The target is an aldolase/citrate lyase family protein from Streptomyces.

Target sequence: MTSETRENGLSTTPLTWLYVPGDRPARVEKALSAGADVVLVDLEDAVASDGKEYARAAVVELLSEPVPVPVHVRVNHLDGPWGAHDVAALAGLPHLSGLRLPKSRGPEDVRRAAVACGGAPVPELYPILE

Starting antibody Fv, with heavy (HC) and light (LC) chains each numbered sequentially: VH: QVQLVQSGAEVKKPGASVKVSCKASGYTFTSHKINWVRQAPRQGLEWMGMIDPSNGETRYAQKFKDRVTMTRDTSTSTVYMELSSLRSEDTAVYYCARQRYRSYPIRMVYWGQGTLVTVSS VL: DIVMTQTPLSLSVTPGQPASISCRSSESLVDSDGDDQLYWYLHKPGQPPQLLIYLVDVRRSGVPDRFSGSGSGTDFTLKISRVEAEDVGVYYCMQGLEYPLTFGGGTKVEIK

The predicted pose of the binder on its target:
């Protein structure tokens, strides 16, 4: 379980995050009930290459219906074979709270992710500098 | 909005067949497996089988294997369960239920309203 | 087939009092990822079965927190901390580890 501090006016209450591999939908379901403030579902480093398409499909199924806490998804890198497909599948899902873009190098990567959404609504994009 | 609407109640004689329909709406029909569960009077819930609407693949409980056939029609987003050689103990309410994930966890939140099949002489 | 055994067969509970339902499986329900594939349903007269709890202890959205599940392997429990009139019905455990999916025999909960 990972925590981050949120500035909220007169308070610095920690915001807790729980990271879970996206290729284990039973574990994702348990993470959603574990009491964290946000759940991050990983399609990138926590998921082996042969599991990435399965993980994408499972997360799409999860986020097509209401979830009890905000869910962010870390997609694969846009230069690789999965990232654009990840973004396209997740864009417009009504219960997605944000996408995490690994290994971002600047605003162009955010623009590329927005383009990969196609005609679907662009979700909140969170670049990760690594 | 996900919805499963089943066909109406049926009265049948022993030895006949019944075919119950389950029309799906509000989601991509071929993306989710449909399970069939029944409850006879004074009995518990009993799983009968499952169909994958994407390819028509089925699995049946051994008890029903020789008498049950599950099919689907992708043009009408409808699955069917047909039970043949009916006996009085087949009197039950029959339910279809949508499975959320293609594998496990087996999570069935959306159910049809149920179809009463009465088998009497 | 995995046999699911529930006890008790029925409970008559004073409103506001707790209830506890036991479910035992003939085989371990732990899958290859280490997750127990045990589910709880409530079946009320005139309604389809309602999923309450999945994967032993995860409440479906909208299920009150007075419902809790516990257990592992072959031994599982559903608890209702304070039974309310709306909780009346028949409770079933179900295993989702392997086909055929199998249910327990049910536990009828009534208000006295």
């Amino acid at each position: 379980m990972t925590s981050e501090t949120r500035e909220n006016g007169l308070s610095t209450t920690p915001l807790t995050w729980l990271y879970v591999p996206g290729d284990r939908p039973a574990r994702v379901e348990k993470a959603l009930s574990a009491g964290a403030d946000v759940v991050l579902v990983d399609l990138e480093d926590a998921v082996a290459s042969d599991g990435k398409e399965y993980a994408r499909a499972a997360v799409v199924e999860l986020l097509s219906e209401p979830v009890p806490v905000p869910v962010h998804v870390r997609v694969n890198h846009l230069d690789g074979p999965w990232g654009a497909h990840d973004v396209a599948a997740l864009a417009g899902l009504p219960h997605l709270s944000g996408l995490r873009l690994p290994k971002s190098r600047g605003p162009e990567d955010v623009r590329r992710a927005a383009v990969a959404c196609g005609g679907a609504p662009v979700p909140e994009l969170y670049p990760i500098l690594e | 909005q996900v919805q499963l609407v089943q066909s109406g109640a049926e009265v049948k004689k022993p030895g006949a067949s019944v075919k119950v329909s389950c029309k799906a709406s509000g989601y991509t029909f071929t993306s989710h497996k449909i399970n069939w569960v029944r409850q006879a009077p004074r009995q518990g819930l009993e799983w009968m089988g499952m169909i994958d609407p994407s390819n028509g693949e089925t699995r049946y409980a051994q008890k029903f294997k020789d008498r049950v056939t599950m099919t689907r029609d992708t043009s009408t987003s409808t699955v069917y369960m047909e039970l043949s050689s009916l006996r009085s103990e087949d009197t039950a309410v029959y339910y279809c239920a949508r499975q959320r994930y293609r594998s496990y966890p087996i999570r069935m939140v959306y159910w049809g309203q149920g179809t009463l099949v009465t088998v009497s002489s | 087939d995995i046999v699911m055994t529930q006890t008790p067969l029925s409970l008559s509970v004073t409103p506001g009092q707790p209830a506890s339902i036991s479910c035992r499986s003939s085989e371990s329900l732990v899958d290859s990822d280490g997750d127990d594939q045990l589910y709880w349903y409530l079946h009320k007269p005139g309604q389809p079965p309602q999923l309450l709890i999945y994967l032993v202890d995860v409440r479906r959205s909208g299920v009150p927190d007075r419902f809790s599940g516990s257990g592992s392997g072959t031994d599982f429990t559903l608890k209702i901390s304070r039974v309310e009139a709306e909780d009346v019905g028949v409770y079933y455990c179900m295993q989702g580890l392997e086909y055929p999916l199998t249910f327990g025999g049910g536990t009828k909960v009534e208000i006295k």

All structures and binding changes here are computed predictions rather than measurements.

Does HC Tyr101→Thr compromise binding relative to the starting design?

Prediction: Yes, modelled binding weakens. In CDR-H3, the tyrosine rests against target Pro25, Glu29 and Glu61 and hydrogen-bonds to Glu29. Threonine cannot be placed with confidence, and is probably too short to span these residues. The start remains the working design.

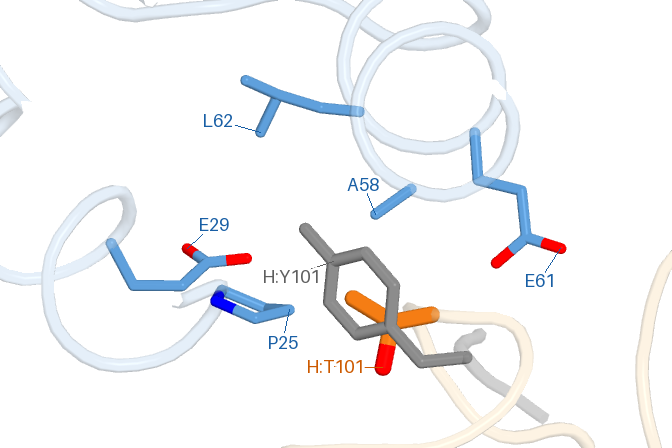
HC Tyr101→Thr, with the old side chain in gray, the new in orange, and target Pro25, Glu29, Ala58, Glu61 and Leu62 in blue. In every panel, a dashed line is a polar contact in that particular model; a bond that most other predictions lack is treated as absent in the text.

Would dropping HC His32→Leu from the panel mean missing a better binder?

Prediction: Yes, it is expected to bind better. Both side chains at this CDR-H1 position lie against target Glu61, and leucine may better suit that glutamate's nonpolar stem. Elsewhere, HC Tyr110 gains a hydrogen bond to target Glu65, while HC Arg100 loses its packing with target Leu62 and LC Tyr54 its hydrogen bond to target Glu29. HC Leu32 joins the working design.

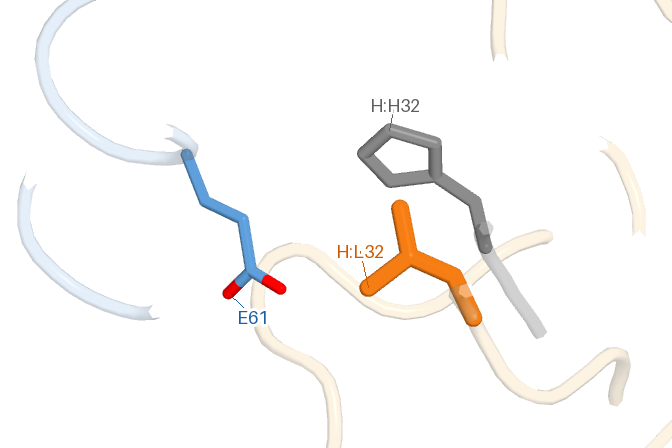
HC His32→Leu beside target Glu61.

Which label fits HC Tyr101→Asn: beneficial, detrimental or neutral?

Prediction: Detrimental, with a large fall in computed binding. Asparagine only grazes target Glu61, giving up the ring's contacts with target Pro25 and Glu29, hydrogen bond included. A small polar side chain apparently cannot fill this space, so the tyrosine stays.

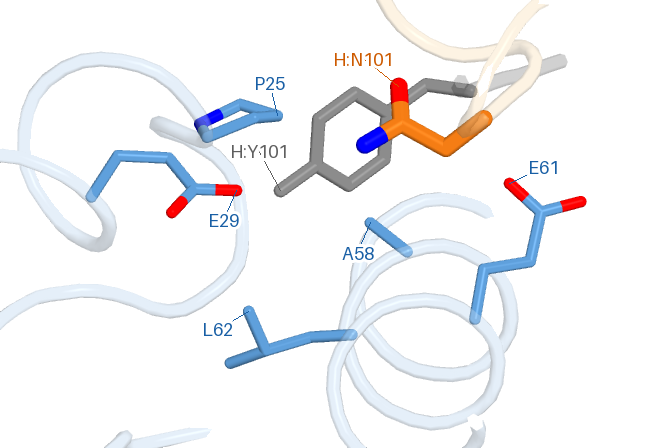
HC Tyr101→Asn among target Pro25, Glu29, Ala58, Glu61 and Leu62.

I'm deciding whether to order a design combining HC Leu32→Asn, HC Arg100→Val, HC Tyr101→Asn and LC Leu55→Asn. Does it bind better or worse than the working design?

Prediction: Far worse; modelled binding drops sharply. None of the new residues has a reliable placement. Beyond the contacts of HC Leu32 and Tyr101, this puts at risk HC Arg100's salt bridge to target Glu65 and its hydrogen bonds to the backbone of target Glu61 and Leu62. The replaced LC Leu55, in CDR-L2, rests on target Ala26. HC Asn101 is damaging alone and could explain much of the loss. All four are discarded.

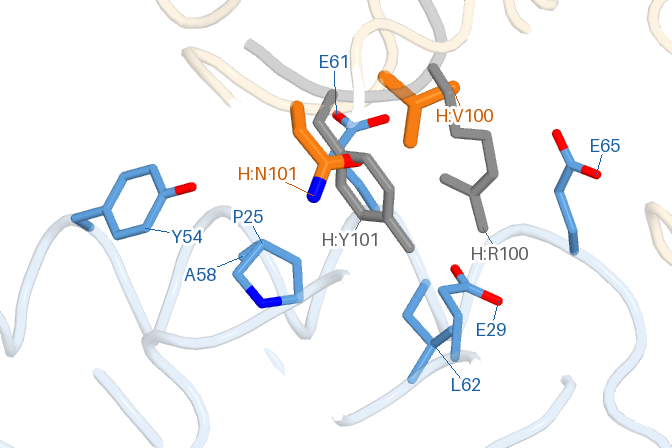
HC Tyr101→Asn and HC Arg100→Val, with target residues including Pro25, Glu29, Glu61, Leu62 and Glu65.

Does the design with HC Tyr101→Leu and LC Leu55→Tyr bind more tightly than the working design?

Prediction: No, it is expected to bind less tightly. HC Leu101 fits against target Pro25, Ala58, Glu61 and Leu62 but loses Glu29. LC Tyr55 keeps the contact with target Ala26, lies along Glu29 and Lys30, and hydrogen-bonds to Glu29. That bond may be a poor replacement for HC Tyr101's, though the two effects cannot be separated. Neither substitution is kept.

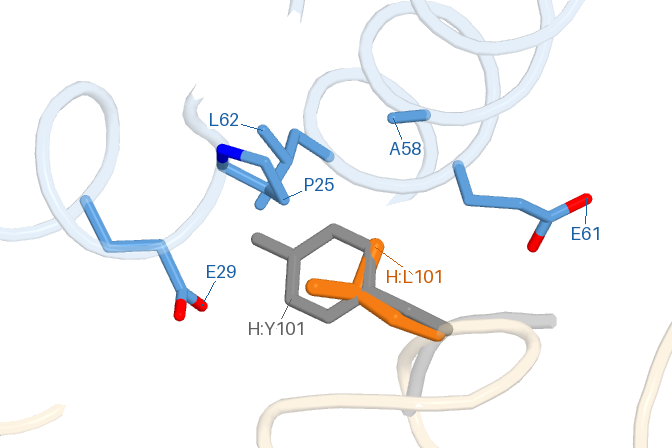
HC Tyr101→Leu among target Pro25, Glu29, Ala58, Glu61 and Leu62.

Does LC Asp35→Ile compromise binding relative to the working design?

Prediction: No, it is a predicted improvement. This CDR-L1 position gives up a salt bridge to target Arg27, but isoleucine still touches target Ala26 and Arg27 and also reaches Lys30. Covering the alanine and the hydrocarbon stems of these basic residues may be worth more than the charge pair. New salt bridges from HC Arg98 to target Glu61 and LC Arg60 to target Glu65 may also help. LC Ile35 is carried forward.

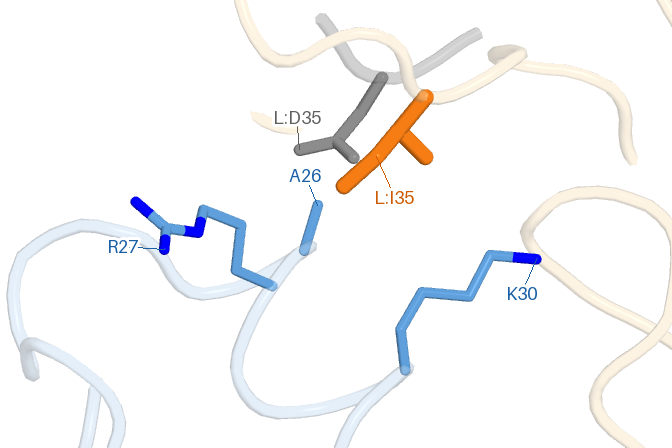
LC Asp35→Ile beside target Ala26, Arg27 and Lys30.

If I drop the design with HC Leu32→Tyr, HC Lys33→Asp, HC Gln99→Asp and LC Arg60→Lys, do I miss a better binder?

Prediction: No, computed binding declines. HC Tyr32 adds a hydrogen bond to target Glu61, LC Lys60 preserves the salt bridge to target Glu65, and HC positions 33 and 99 make no lasting target contact before or after. However, HC Arg100 loses both hydrogen bonds to the target backbone, and HC Tyr101 leaves target Pro25. The new aspartates might disturb CDR-H3, but no substitution can be singled out. The working design stands.

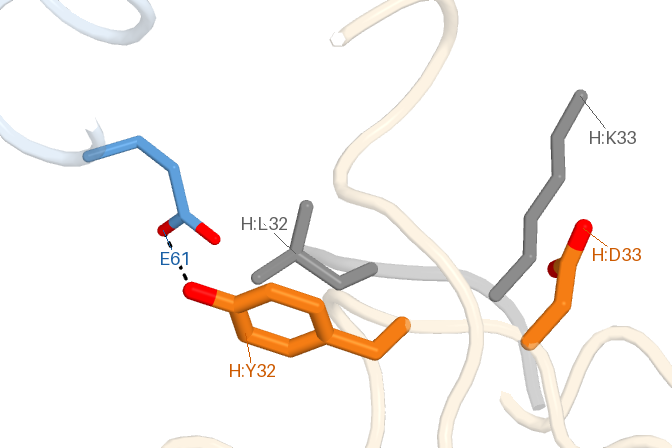
HC Leu32→Tyr and HC Lys33→Asp, with target Glu61.

Is HC Arg98→Ile together with HC Arg107→Leu beneficial, detrimental or neutral?

Prediction: Neutral; expected binding is about the same. These CDR-H3 arginines form salt bridges to target Glu61 and Glu29, respectively. The isoleucine makes no consistent contact and the leucine only brushes Glu29, to which LC Tyr54 regains its hydrogen bond. The two bridges seem dispensable here, but the pair is not adopted.

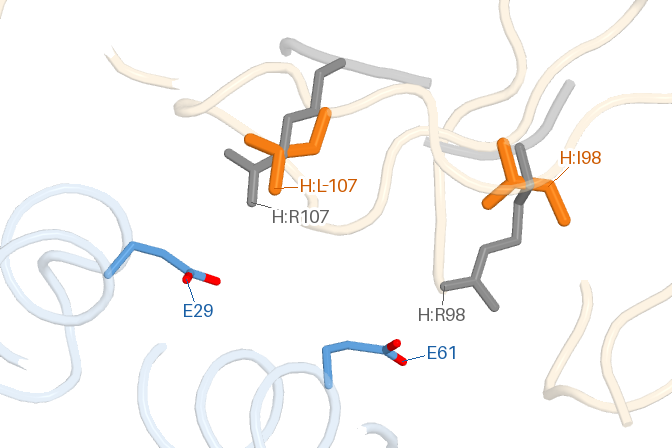
HC Arg107→Leu and HC Arg98→Ile, with target Glu29 and Glu61.

Before I order HC Ser103→Glu, does it bind better or worse than the working design?

Prediction: Neither; modelled binding is about level. This CDR-H3 serine skims target Tyr54, whereas the longer glutamate settles against it. The extra contact apparently adds little, and the working design is unchanged.

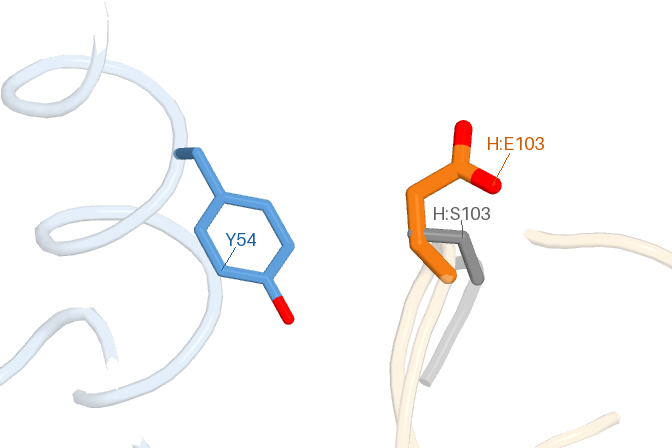
HC Ser103→Glu beside target Tyr54.

Does the LC Asp33→Glu design bind more tightly than the working design?

Prediction: No, it is predicted to bind about as tightly. Either acid at this CDR-L1 position touches target Arg24 and Arg27 and forms a salt bridge with Arg24, which probably explains the tie, although LC Ile35 loses contact with target Lys30. The aspartate stays.

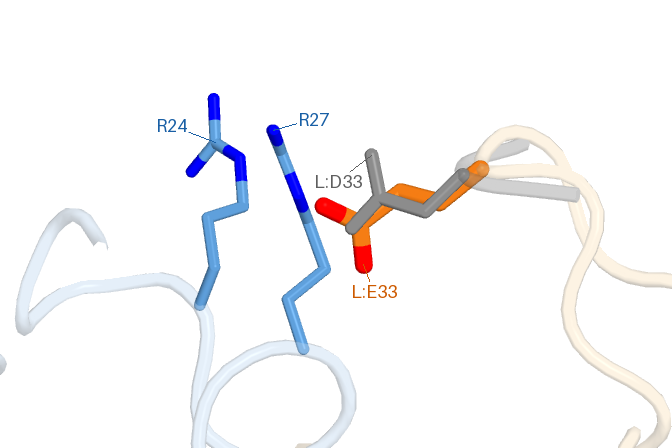
LC Asp33→Glu beside target Arg24 and Arg27.

Does LC Asp57→Trp compromise binding relative to the working design?

Prediction: Yes, computed binding suffers. This CDR-L2 aspartate forms a salt bridge with target Lys30. Tryptophan lies across target Lys30 and Ser33 but offers no opposite charge, and its added surface seemingly fails to compensate. LC Asp57 is retained.

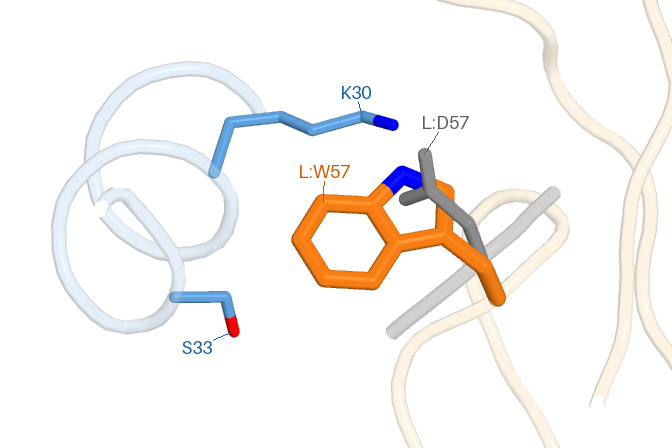
LC Asp57→Trp beside target Lys30 and Ser33.

Would leaving out the design with HC Arg102→Glu and LC Val58→Ile mean missing a better binder?

Prediction: Yes, keep it; predicted binding improves. In CDR-H3, HC Glu102 rests against target Tyr54, where the arginine has no stable contact. In CDR-L2, valine only skims target Lys30 and Ser33, while isoleucine, one carbon larger, meets both and Glu29 too. Closer packing at either site could be responsible, and both substitutions enter the working design.

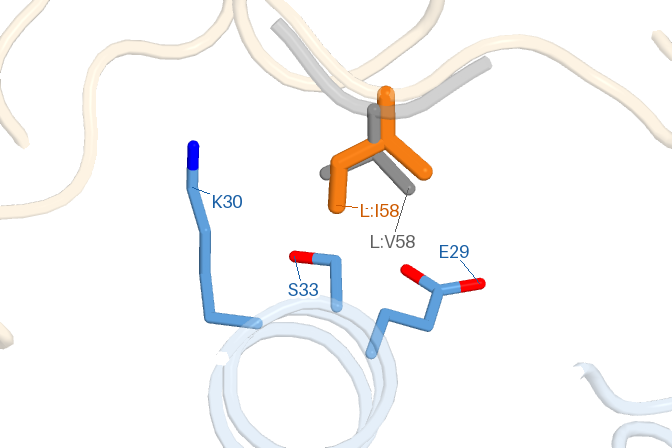
LC Val58→Ile beside target Glu29, Lys30 and Ser33.

Which label fits the combination of HC Asp52→Asn, HC Glu102→Arg, HC Ser103→Glu and HC Arg107→Tyr: beneficial, detrimental or neutral?

Prediction: Beneficial; modelled binding strengthens. The restored HC Arg102 keeps the contact with target Tyr54 and now forms a salt bridge to target Glu53, while HC Glu103 meets Tyr54 more fully than serine does. HC Tyr107 trades a salt bridge with target Glu29 for a glancing touch, as LC Tyr54 gains a hydrogen bond to that glutamate. HC position 52, in CDR-H2, has no persistent contact either way. The new bridge may contribute, but its effect is not isolated. All four are carried forward.

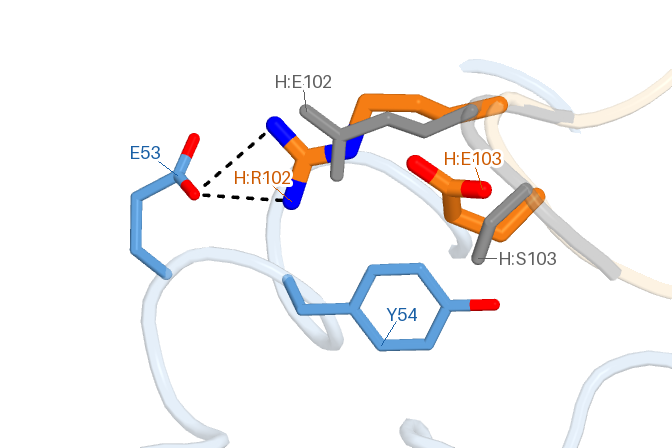
HC Glu102→Arg and HC Ser103→Glu beside target Glu53 and Tyr54.

I'm weighing an order for HC Ser31→Lys. Does it bind better or worse than the working design?

Prediction: Neither; expected binding is about the same. This CDR-H1 serine just brushes target Glu61, and lysine finds no regular partner. HC Tyr101 loses contact with target Ala58 and HC Arg102 its bridge to target Glu53, which cautions against crediting that bridge too heavily. The serine stays.

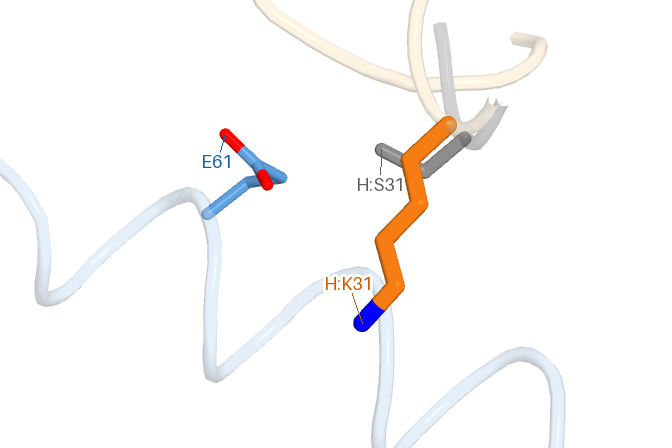
HC Ser31→Lys with target Glu61.

The best design overall carries HC His32→Leu, Asp52→Asn, Ser103→Glu and Arg107→Tyr, with LC Asp35→Ile and Val58→Ile. Its interface is modelled with confidence, and it is predicted to bind far better than the start.

Final sequence: VH: QVQLVQSGAEVKKPGASVKVSCKASGYTFTSLKINWVRQAPRQGLEWMGMINPSNGETRYAQKFKDRVTMTRDTSTSTVYMELSSLRSEDTAVYYCARQRYREYPIYMVYWGQGTLVTVSS VL: DIVMTQTPLSLSVTPGQPASISCRSSESLVDSDGIDQLYWYLHKPGQPPQLLIYLVDIRRSGVPDRFSGSGSGTDFTLKISRVEAEDVGVYYCMQGLEYPLTFGGGTKVEIK

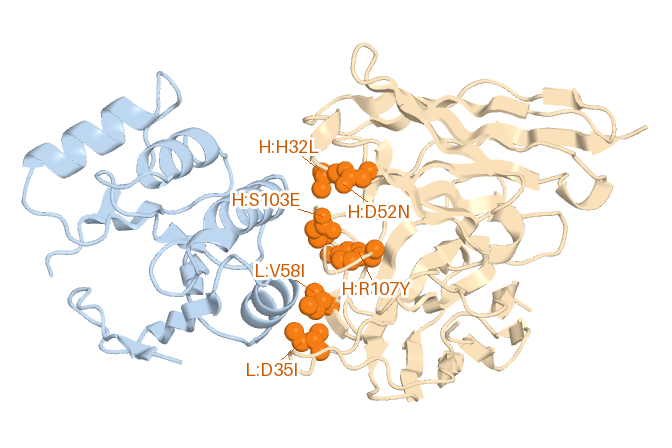
The final complex, with the target in pale blue, the binder in pale orange, and side chains that differ from the start as orange spheres.

For this target, the predictions favor tyrosine at HC 101, spanning target Pro25 to Glu61 and hydrogen-bonding to Glu29. Beside it, arginine at HC 100 appears well suited to pairing with target Glu65 and holding the nearby backbone, though it is never changed alone. They also favor aliphatic side chains at HC 32, against target Glu61, and at LC 35, across target Ala26, Arg27 and Lys30. Isoleucine at LC 58 and packing on target Tyr54 from HC 102 and 103 have support only in combinations. An acid is preferred at LC 57, facing target Lys30, and either acid serves at LC 33, facing target Arg24. The salt bridges from HC 98 and 107 look optional. The changes to avoid are smaller side chains at HC 101, a bulky neutral residue at LC 57, and combinations that pull HC Arg100 off the target backbone.